Scientist: The target is a phage portal protein from Burkholderiaceae, possibly just one domain of it: MSAHAYIQWADVPQQLIDTSRQHVDEITEAQIVAFDGCPISGQLFQGSAEYVPHPADIKSLQVEYSFPRAVELRHALVDWFWYHGIHFMVVM

The starting binder is an antibody Fv: VH: QVQLVQSGAEVKKPGASVKVSCKASGYTFTPRILHWVRQAPGQGLEWMGRISKTSDTVKYAPRLQDRVTMTRDTSTSTVYMELSSLRSEDTAVYYCARLSMLEPAYWGQGTTVTVSS VL: DVVMTQSPLSLPVTLGQPASISCKSSQSVPEFFDRSLLNWFQQRPGQSPRRLIYWGSKLESGVPDRFSGSGSGTDFTLKISRVEAEDVGVYYCMQLGPESSTFGQGTRLEIK

This is the structural model for those sequences.
């Protein structure tokens, strides 16, 4: 039912990282990142065995987005990724 | 290893106040959010509130908001819960807990507070 | 205030058989990135609670995979695929909300 989009922190241009706004969610403790021009915020996290079943503990930083079901918002998100040359993966 | 260590048992008379401490150890930094939960004898768990490091925001259960105060000392990684105007119904085990959605949950050992006339 | 209602309140189970515990919320449980802010806890006799499930369905580290959580919105379920003697205790659901959080009243699991 739910879909999520993932991007690698390393694929985000440094200028967008430098101007990003980050905060910690008061309920979940999740780290939230908002990039200039991006229509929605994402959850910043480091891959690990507790979240992914791989025992190798992937240590690369990723940003997770709730992949929008609303067509206009989904297009805006994908357009933002493409404009900045950011590769993304959608997982159901 | 992360631990939440609470202050010792208390016996109080009705109308008094109690202040329970909860100290985090084994962290390289202070936990961002701690919850307080109590359990009266033979009863279920009751959420009392939470305190956040980063926003100075404290949220209290509506039933308790007039009598509970939660504070923190980040220099000692210690959180305090104070309950005033104690009644016999406040007799319970009081827990602090870290209920992160990103890291394993941790519970303190519990602090027994007995309110007797 | 959000009310979490568990059923059954008492659950006798034969060893090796499955168990299912329902948790119903008076309001939709908040979501964060399309995941429910819904926890399940186990409290064994004489012990502090232990989290089994968070995000509605994610298994806590160190919890056996015979435990699973499912549901969304107002209806959530904890399942134990094969009950073992060590599973005796009281099980609680808990929703986390922006203004307050709430536990269910608990379900006592016993071996019959």
């Amino acid at each position: 039912m739910s879909a999520h989009a993932y991007i690698q922190w390393a694929d985000v241009p440094q200028q967008l990282i430098d101007t990003s706004r980050q905060h910690v969610d008061e309920i979940t403790e999740a780290q939230i990142v908002a990039f200039d021009g991006c229509p929605i915020s994402g959850q910043l996290f480091q891959g690990s065995a507790e979240y992914v079943p791989h025992p190798a503990d992937i240590k690369s930083l990723q940003v997770e987005y709730s992949f929008p079901r609303a067509v206009e918002l989904r297009h805006a998100l994908v357009d933002w990724f493409w404009y900045h040359g950011i590769h993304f993966m959608v997982v159901m | 290893q992360v631990q939440l260590v609470q202050s010792g048992a208390e016996v109080k008379k009705p109308g008094a106040s109690v202040k329970v401490s909860c100290k985090a150890s084994g962290y390289t930094f202070t936990p961002r959010i701690l919850h307080w939960v109590r359990q009266a004898p033979g009863q279920g768990l009751e959420w009392m509130g939470r305190i956040s490091k980063t926003s100075d925001t404290v949220k209290y259960a509506p039933r308790l908001q007039d009598r509970v105060t939660m504070t923190r000392d980040t220099s000692t990684s210690t959180v305090y819960m104070e309950l005033s105007s104690l009644r016999s119904e406040d007799t319970a085990v009081y827990y602090c807990a870290r209920l992160s959605m990103l890291e394993p949950a941790y519970w303190g050992q519990g602090t027994t507070v007995t309110v007797s006339s | 205030d959000v009310v979490m209602t568990q059923s059954p309140l008492s659950l006798p189970v034969t060893l090796g058989q499955p168990a299912s515990i329902s948790c119903k919320s008076s309001q939709s449980v908040p979501e964060f990135f399309d995941r429910s802010l819904l926890n399940w806890f186990q409290q064994r006799p004489g012990q502090s609670p232990r989290r089994l499930i968070y995000w509605g369905s994610k298994l806590e580290s160190g919890v056996p995979d015979r435990f699973s959580g499912s549901g969304s919105g107002t209806d959530f379920t904890l399942k134990i695929s094969r009950v073992e003697a060590e599973d005796v205790g009281v099980y609680y659901c808990m929703q986390l909300g922006p203004e307050s959080s709430t536990f269910g009243q608990g379900t006592r699991l016993e071996i019959k």

Where do they meet?

Colleague: The site includes an acidic stretch, D25 to A30, looping through E26, I27 and T28. Both antibody chains touch it, while CDR-L1 also reaches H4, Q43 and E64 to S66 on the target's strands. H: and L: mark heavy and light chain residues, unprefixed residues are the target's, and numbering is sequential along each chain. All structures and binding outcomes here are computed, not measured.

Scientist: What does L:F33->Y do? That phenylalanine lies against I32, S41 to Q43, E64 and Y65, with its backbone hydrogen-bonded to H4.

Colleague: Predicted binding is weaker. Tyrosine adds a hydrogen bond to the S41 backbone but loses contact with E64, so accommodating the hydroxyl may cost more than it returns.

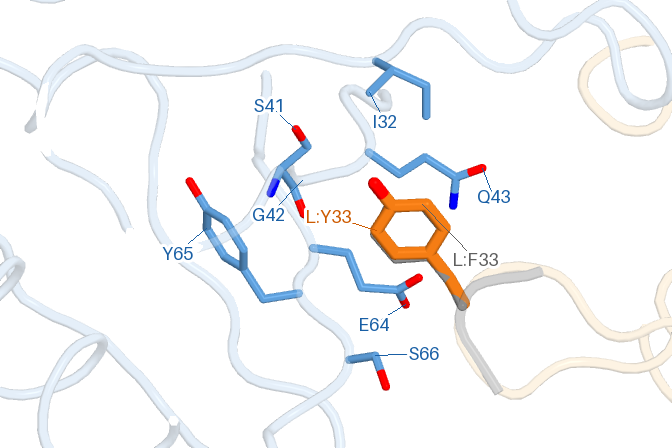
L:F33->Y near S41, Q43 and E64, with the old side chain gray, the new one orange and target residues blue. Here and below, any dashes link polar atoms that lie close in one sampled model; a bond that most other predictions lack is treated as absent in the text.

Scientist: And L:R35->F? The arginine touches H4 and forms a salt bridge with E64.

Colleague: That brings a large predicted loss. The phenylalanine cannot be placed reliably, but losing the charge that pairs with E64 is a plausible cause.

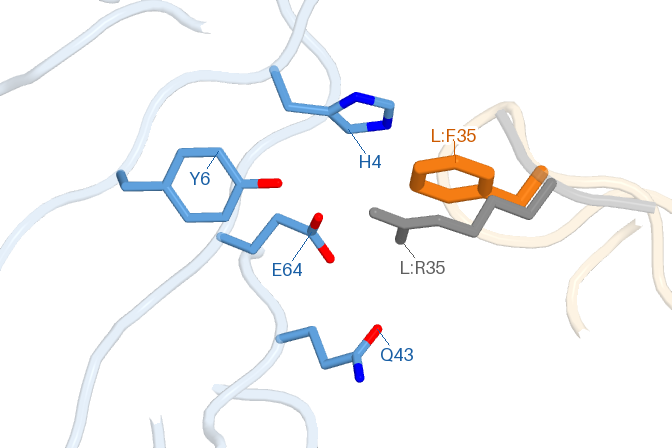
L:R35->F beside target H4, Y6 and E64.

Scientist: In CDR-H1, H:I33 rests on E26, I27 and E29. What about H:I33->R?

Colleague: The prediction hardly moves. Arginine gains a salt bridge with E29 and a hydrogen bond to the E26 backbone, perhaps offset by losing the I27 contact.

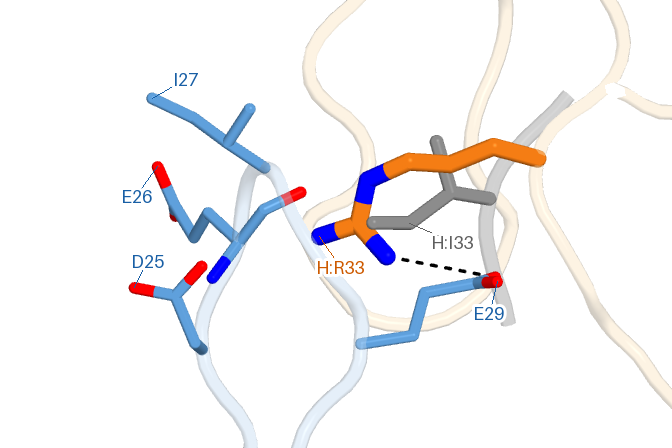
H:I33->R with target E26, I27 and E29.

Scientist: What if L:F33->I replaces the ring lying against Q43 and Y65?

Colleague: Binding is predicted to weaken. No dependable geometry emerges, so contacts cannot explain why.

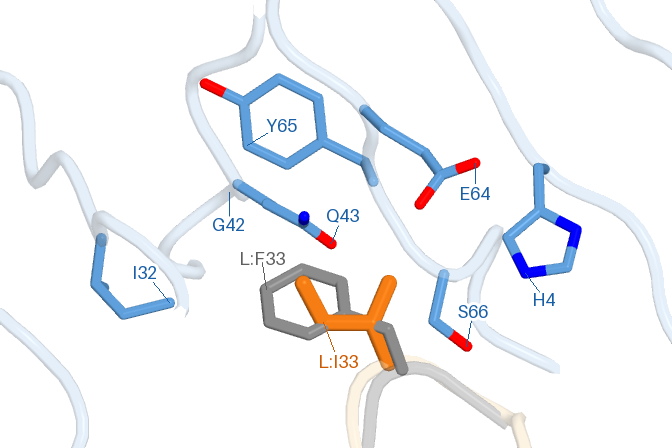
L:F33->I near target I32, Q43 and Y65.

Scientist: One variant combines H:S100->N, L:F32->R, L:L37->H and L:K58->E. The serine hydrogen-bonds to E29, the phenylalanine touches D25, T28, A30 and I32, the leucine meets I27 and T28, and the lysine has no stable contact.

Colleague: Predicted binding is much weaker. The new residues' placement is uncertain, and no single mutation can be blamed.

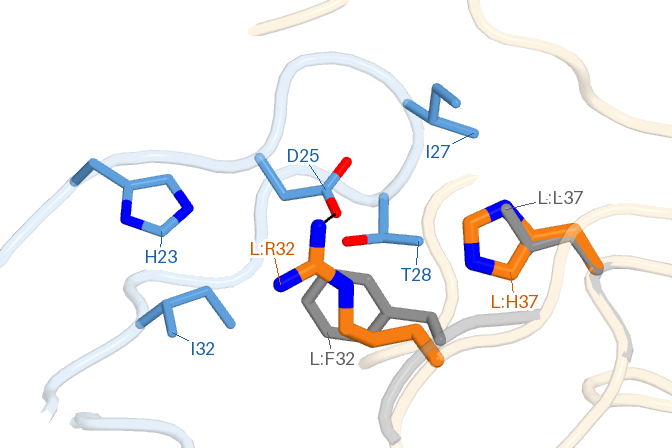
L:F32->R and L:L37->H near D25, I27 and T28, with the old binder overlaid on the new pose.

Scientist: In CDR-H3, H:L102 sits against E29 and A30. How does H:L102->V fare?

Colleague: It gives a predicted gain and becomes the best design so far. Valine keeps both contacts, while H:I33 loses its backbone bond to E29 and L:F32 leaves A30. The shorter side chain may fit more easily, though the contacts don't explain the gain.

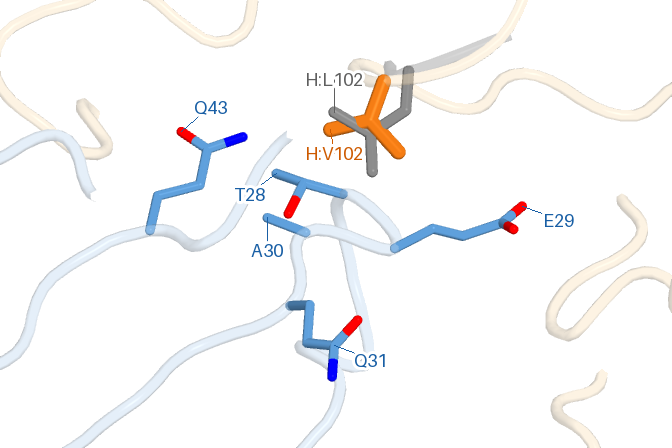
H:L102->V beside target E29 and A30.

Scientist: On that background, what does L:F33->P do at the position whose backbone bonds to H4?

Colleague: The result is a predicted loss. Proline only grazes S66 and lacks the H4 bond. Its neighbors gain hydrogen bonds to S2 and H4, apparently too little to replace the ring's packing.

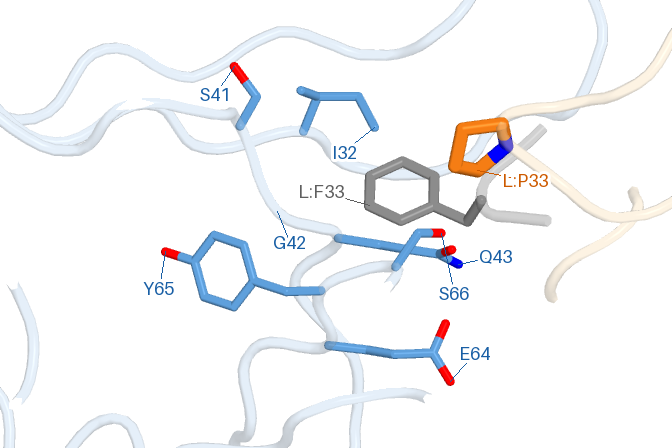
L:F33->P near target Q43, Y65 and S66.

Scientist: And L:F32->Q, where the ring now touches D25, T28 and I32?

Colleague: Predicted binding is stronger, so this mutation joins H:V102 in the best design so far. Glutamine hydrogen-bonds to D25 and T28, suggesting that an amide suits these polar partners better than a nonpolar ring.

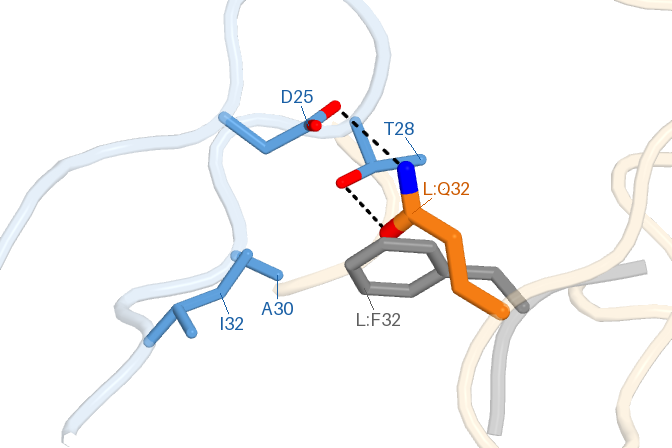
L:F32->Q with target D25, T28 and I32.

Scientist: H:R32 leans on V24 and E29. What happens with H:R32->N?

Colleague: Predicted binding is about the same. Asparagine touches only E29, and H:S52 loses its bond to E26, so neither lost contact seems decisive. The mutation is not kept.

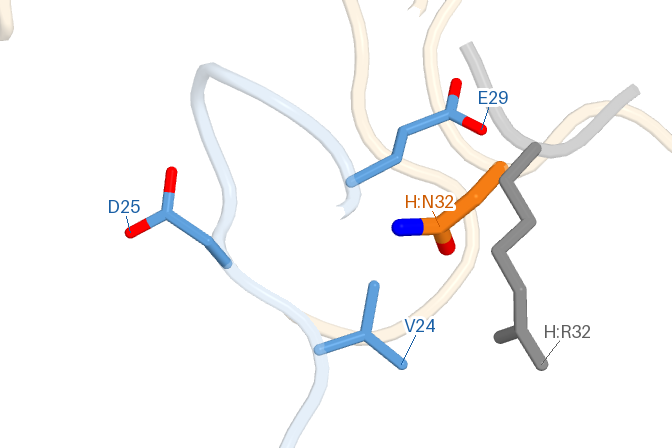
H:R32->N near target V24 and E29.

Scientist: Take H:R32->W, L:F33->Q, L:D34->H and L:Y54->R together. The arginine touches V24 and E29, and the phenylalanine H4, G42 and Q43. The aspartate touches S2, bonds to S66 and pairs with R69, while the framework tyrosine has no regular partner.

Colleague: Together they produce a predicted loss. L:Q33 and L:H34 make new hydrogen bonds to the target backbone, and tryptophan keeps the arginine's contacts. The R69 salt bridge disappears, which may contribute, though its effect isn't isolated.

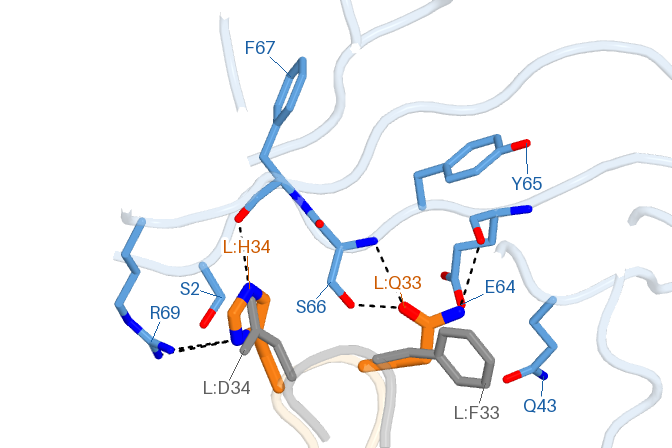
L:F33->Q and L:D34->H near target E64, S66, F67 and R69.

Scientist: What about H:S55->N, at a CDR-H2 serine that just brushes E26?

Colleague: There is no appreciable predicted change. Asparagine finds no lasting contact, consistent with a peripheral position.

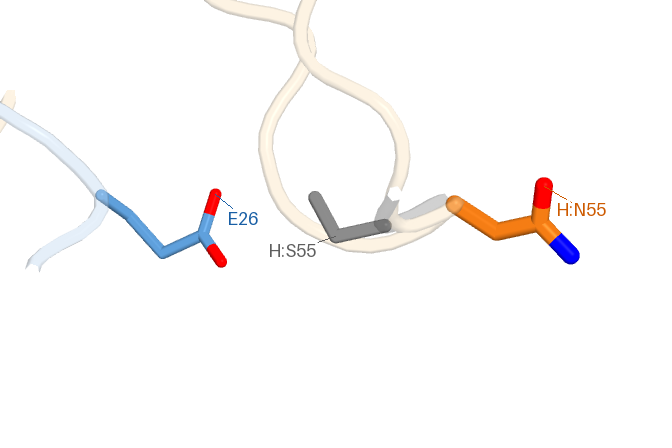
H:S55->N beside target E26.

Scientist: How about H:I33->N, H:S100->K, L:L59->H and L:P98->F? The isoleucine contacts E26, I27 and E29, the serine bonds to E29, the leucine has no persistent contact, and the proline rests on I27.

Colleague: Predicted binding falls sharply. Lysine touches E29 without the hydrogen bond, neither H:N33 nor L:F98 holds I27, and H:V102 loses its contacts. These losses probably outweigh a new salt bridge between L:K58 and E64.

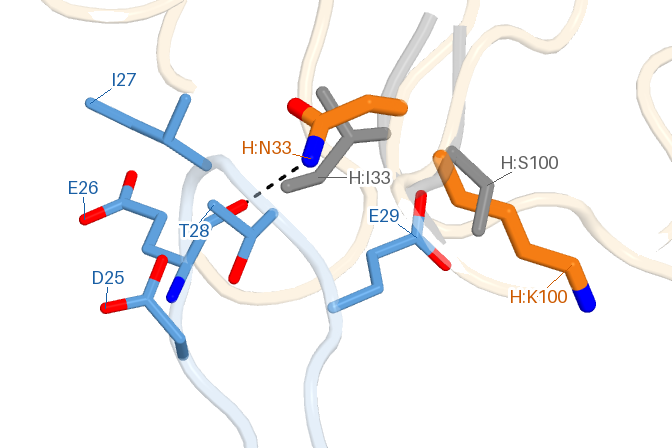
H:I33->N and H:S100->K near target E26, I27 and E29.

Scientist: H:T57 has no consistent target contact. What does H:T57->V do?

Colleague: It leaves predicted binding essentially level and is not retained here. Valine reaches E26, but nonpolar contact with a glutamate probably offers little.

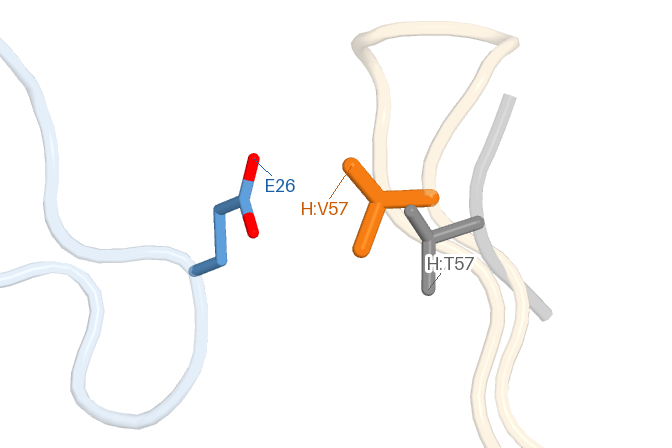
H:T57->V beside target E26.

Scientist: Consider H:R50->Y, H:S55->H, L:Q32->Y and L:R35->F. Both heavy chain residues skim E26, and H:R50 also I27. The glutamine bonds to D25 and T28, while L:R35 engages H4, Y6 and E64.

Colleague: The predicted loss is large. H:Y50 gains a hydrogen bond to E26, but L:Y32 lacks the one to T28, and L:F35 keeps only H4. Since L:R35->F alone also gives a large predicted loss, the missing E64 salt bridge is a likely contributor.

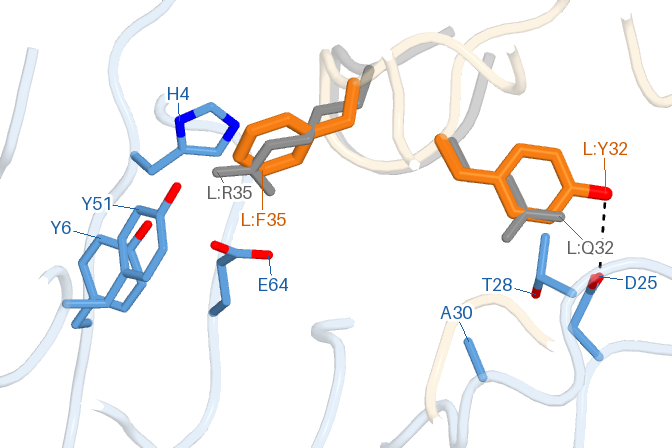
L:Q32->Y and L:R35->F with target H4, D25, T28 and E64.

Scientist: What about H:P31->D, H:R32->K, H:T57->V and L:F33->M? The proline and threonine lack stable contacts, the arginine touches V24 and E29, and the phenylalanine meets H4, G42 and Q43.

Colleague: Predicted binding strengthens, and all four carry into the best design so far. Methionine keeps the backbone bond to H4 and lies against Q43, E64 and Y65, while the three heavy chain residues only graze the target. A flexible side chain may follow the strands better, but no variant isolates it.

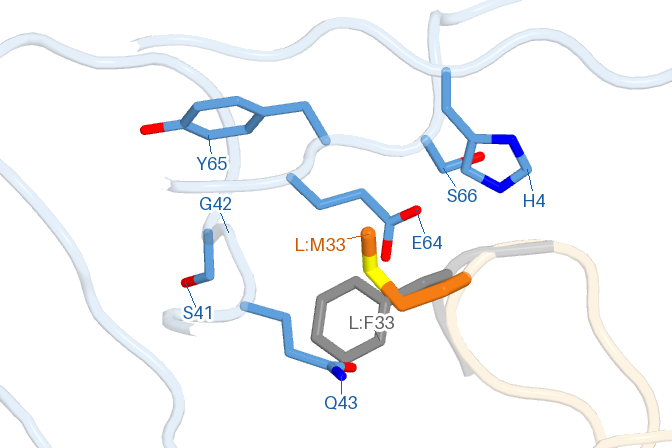
L:F33->M near target H4, Q43, E64 and Y65.

Scientist: And H:S100->F, replacing the serine that hydrogen-bonds to E29?

Colleague: Predicted binding is far weaker. The ring touches E29 but cannot donate that bond, and H:V102 loses A30. This position appears to need a small hydroxyl beside the carboxylate.

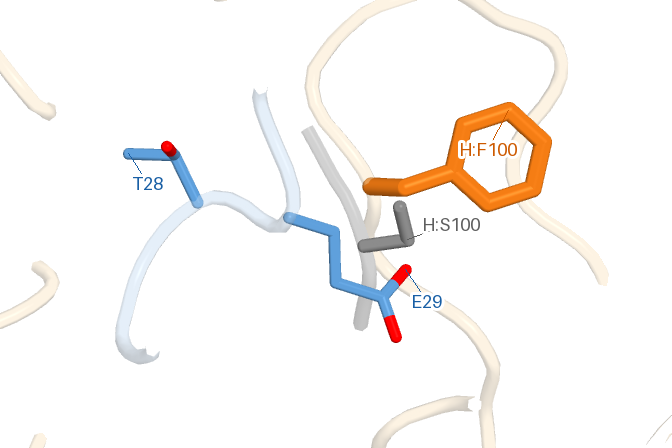
H:S100->F beside target T28 and E29.

Scientist: Another variant has H:I33->T, H:K53->R, L:Q32->F and L:M33->F. Beforehand, isoleucine contacts E26, I27 and E29, lysine has no fixed partner, glutamine bonds to D25 and T28, and methionine covers Q43, E64 and Y65.

Colleague: That is a predicted loss. Both rings make broad contact, but the glutamine's hydrogen bonds are gone, and neither H:T33 nor L:P98 touches I27. Reversing the favorable L:F32->Q mutation probably accounts for some of it.

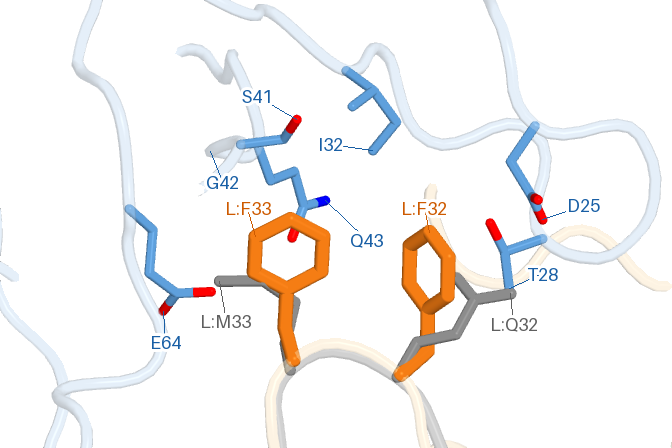
L:M33->F and L:Q32->F near target D25, T28, I32 and Q43.

Scientist: What of H:S100->V, H:M101->L, L:D34->N and L:G97->R? Serine bonds to E29, methionine pairs backbones with T28, aspartate engages S2, S66 and R69, and glycine skims I27.

Colleague: A large predicted loss follows. Leucine preserves the T28 contacts and arginine still only skims I27, but valine loses the E29 hydrogen bond and asparagine touches just P68. Losing polar anchors on both chains is the likely cause, though their shares are unknown.

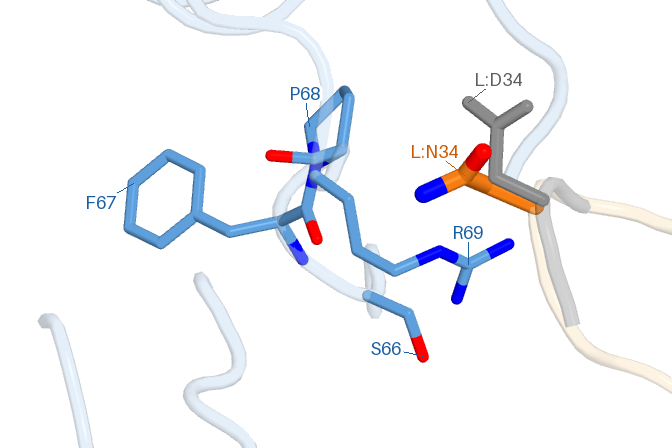
L:D34->N near S66, P68 and R69, with the old binder superimposed on the new pose.

Scientist: Which design is best overall?

Colleague: The one carrying H:P31->D, H:R32->K, H:T57->V, H:L102->V, L:F32->Q and L:F33->M. Its predicted binding is much stronger than the start's, and its interface is modelled with confidence: VH: QVQLVQSGAEVKKPGASVKVSCKASGYTFTDKILHWVRQAPGQGLEWMGRISKTSDVVKYAPRLQDRVTMTRDTSTSTVYMELSSLRSEDTAVYYCARLSMVEPAYWGQGTTVTVSS VL: DVVMTQSPLSLPVTLGQPASISCKSSQSVPEQMDRSLLNWFQQRPGQSPRRLIYWGSKLESGVPDRFSGSGSGTDFTLKISRVEAEDVGVYYCMQLGPESSTFGQGTRLEIK

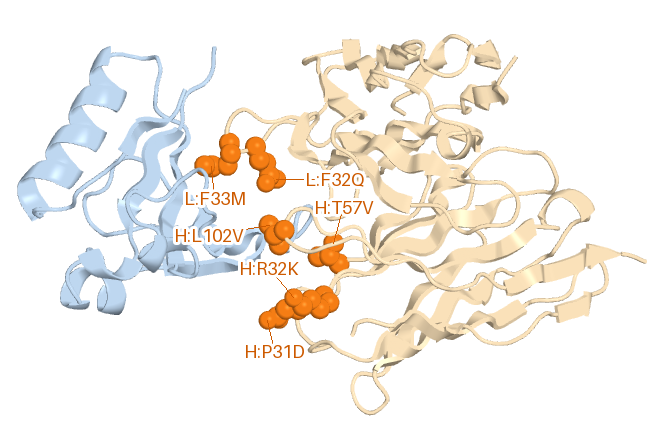
The final complex, with the target pale blue, the binder pale orange and side chains that differ from the start as orange spheres.

Scientist: So what does this target want from a binder?

Colleague: The predictions favor well-placed polar partners for the acidic stretch: a small hydroxyl at H:S100 and a positive charge at H:R98 for E29, and an amide at L:Q32 for D25 and T28. Around them, H:M101 pairs backbones with T28, compact H:V102 covers E29 and A30, and nonpolar H:I33, L:L96 and L:P98 meet I27. L:L37 and L:W55 rest on T28, though several of these supporting positions are never varied alone.

Toward the strands, the predictions favor complementary charges, L:R35 for E64 and probably L:D34 for R69. Methionine at L:33 belongs to the best combination, whereas tyrosine, isoleucine and proline each trail phenylalanine. They argue against bulk at H:100, a nonpolar ring at L:32, and giving up either CDR-L1 salt bridge, and they offer little reward for the single changes at H:32, H:55 and H:57.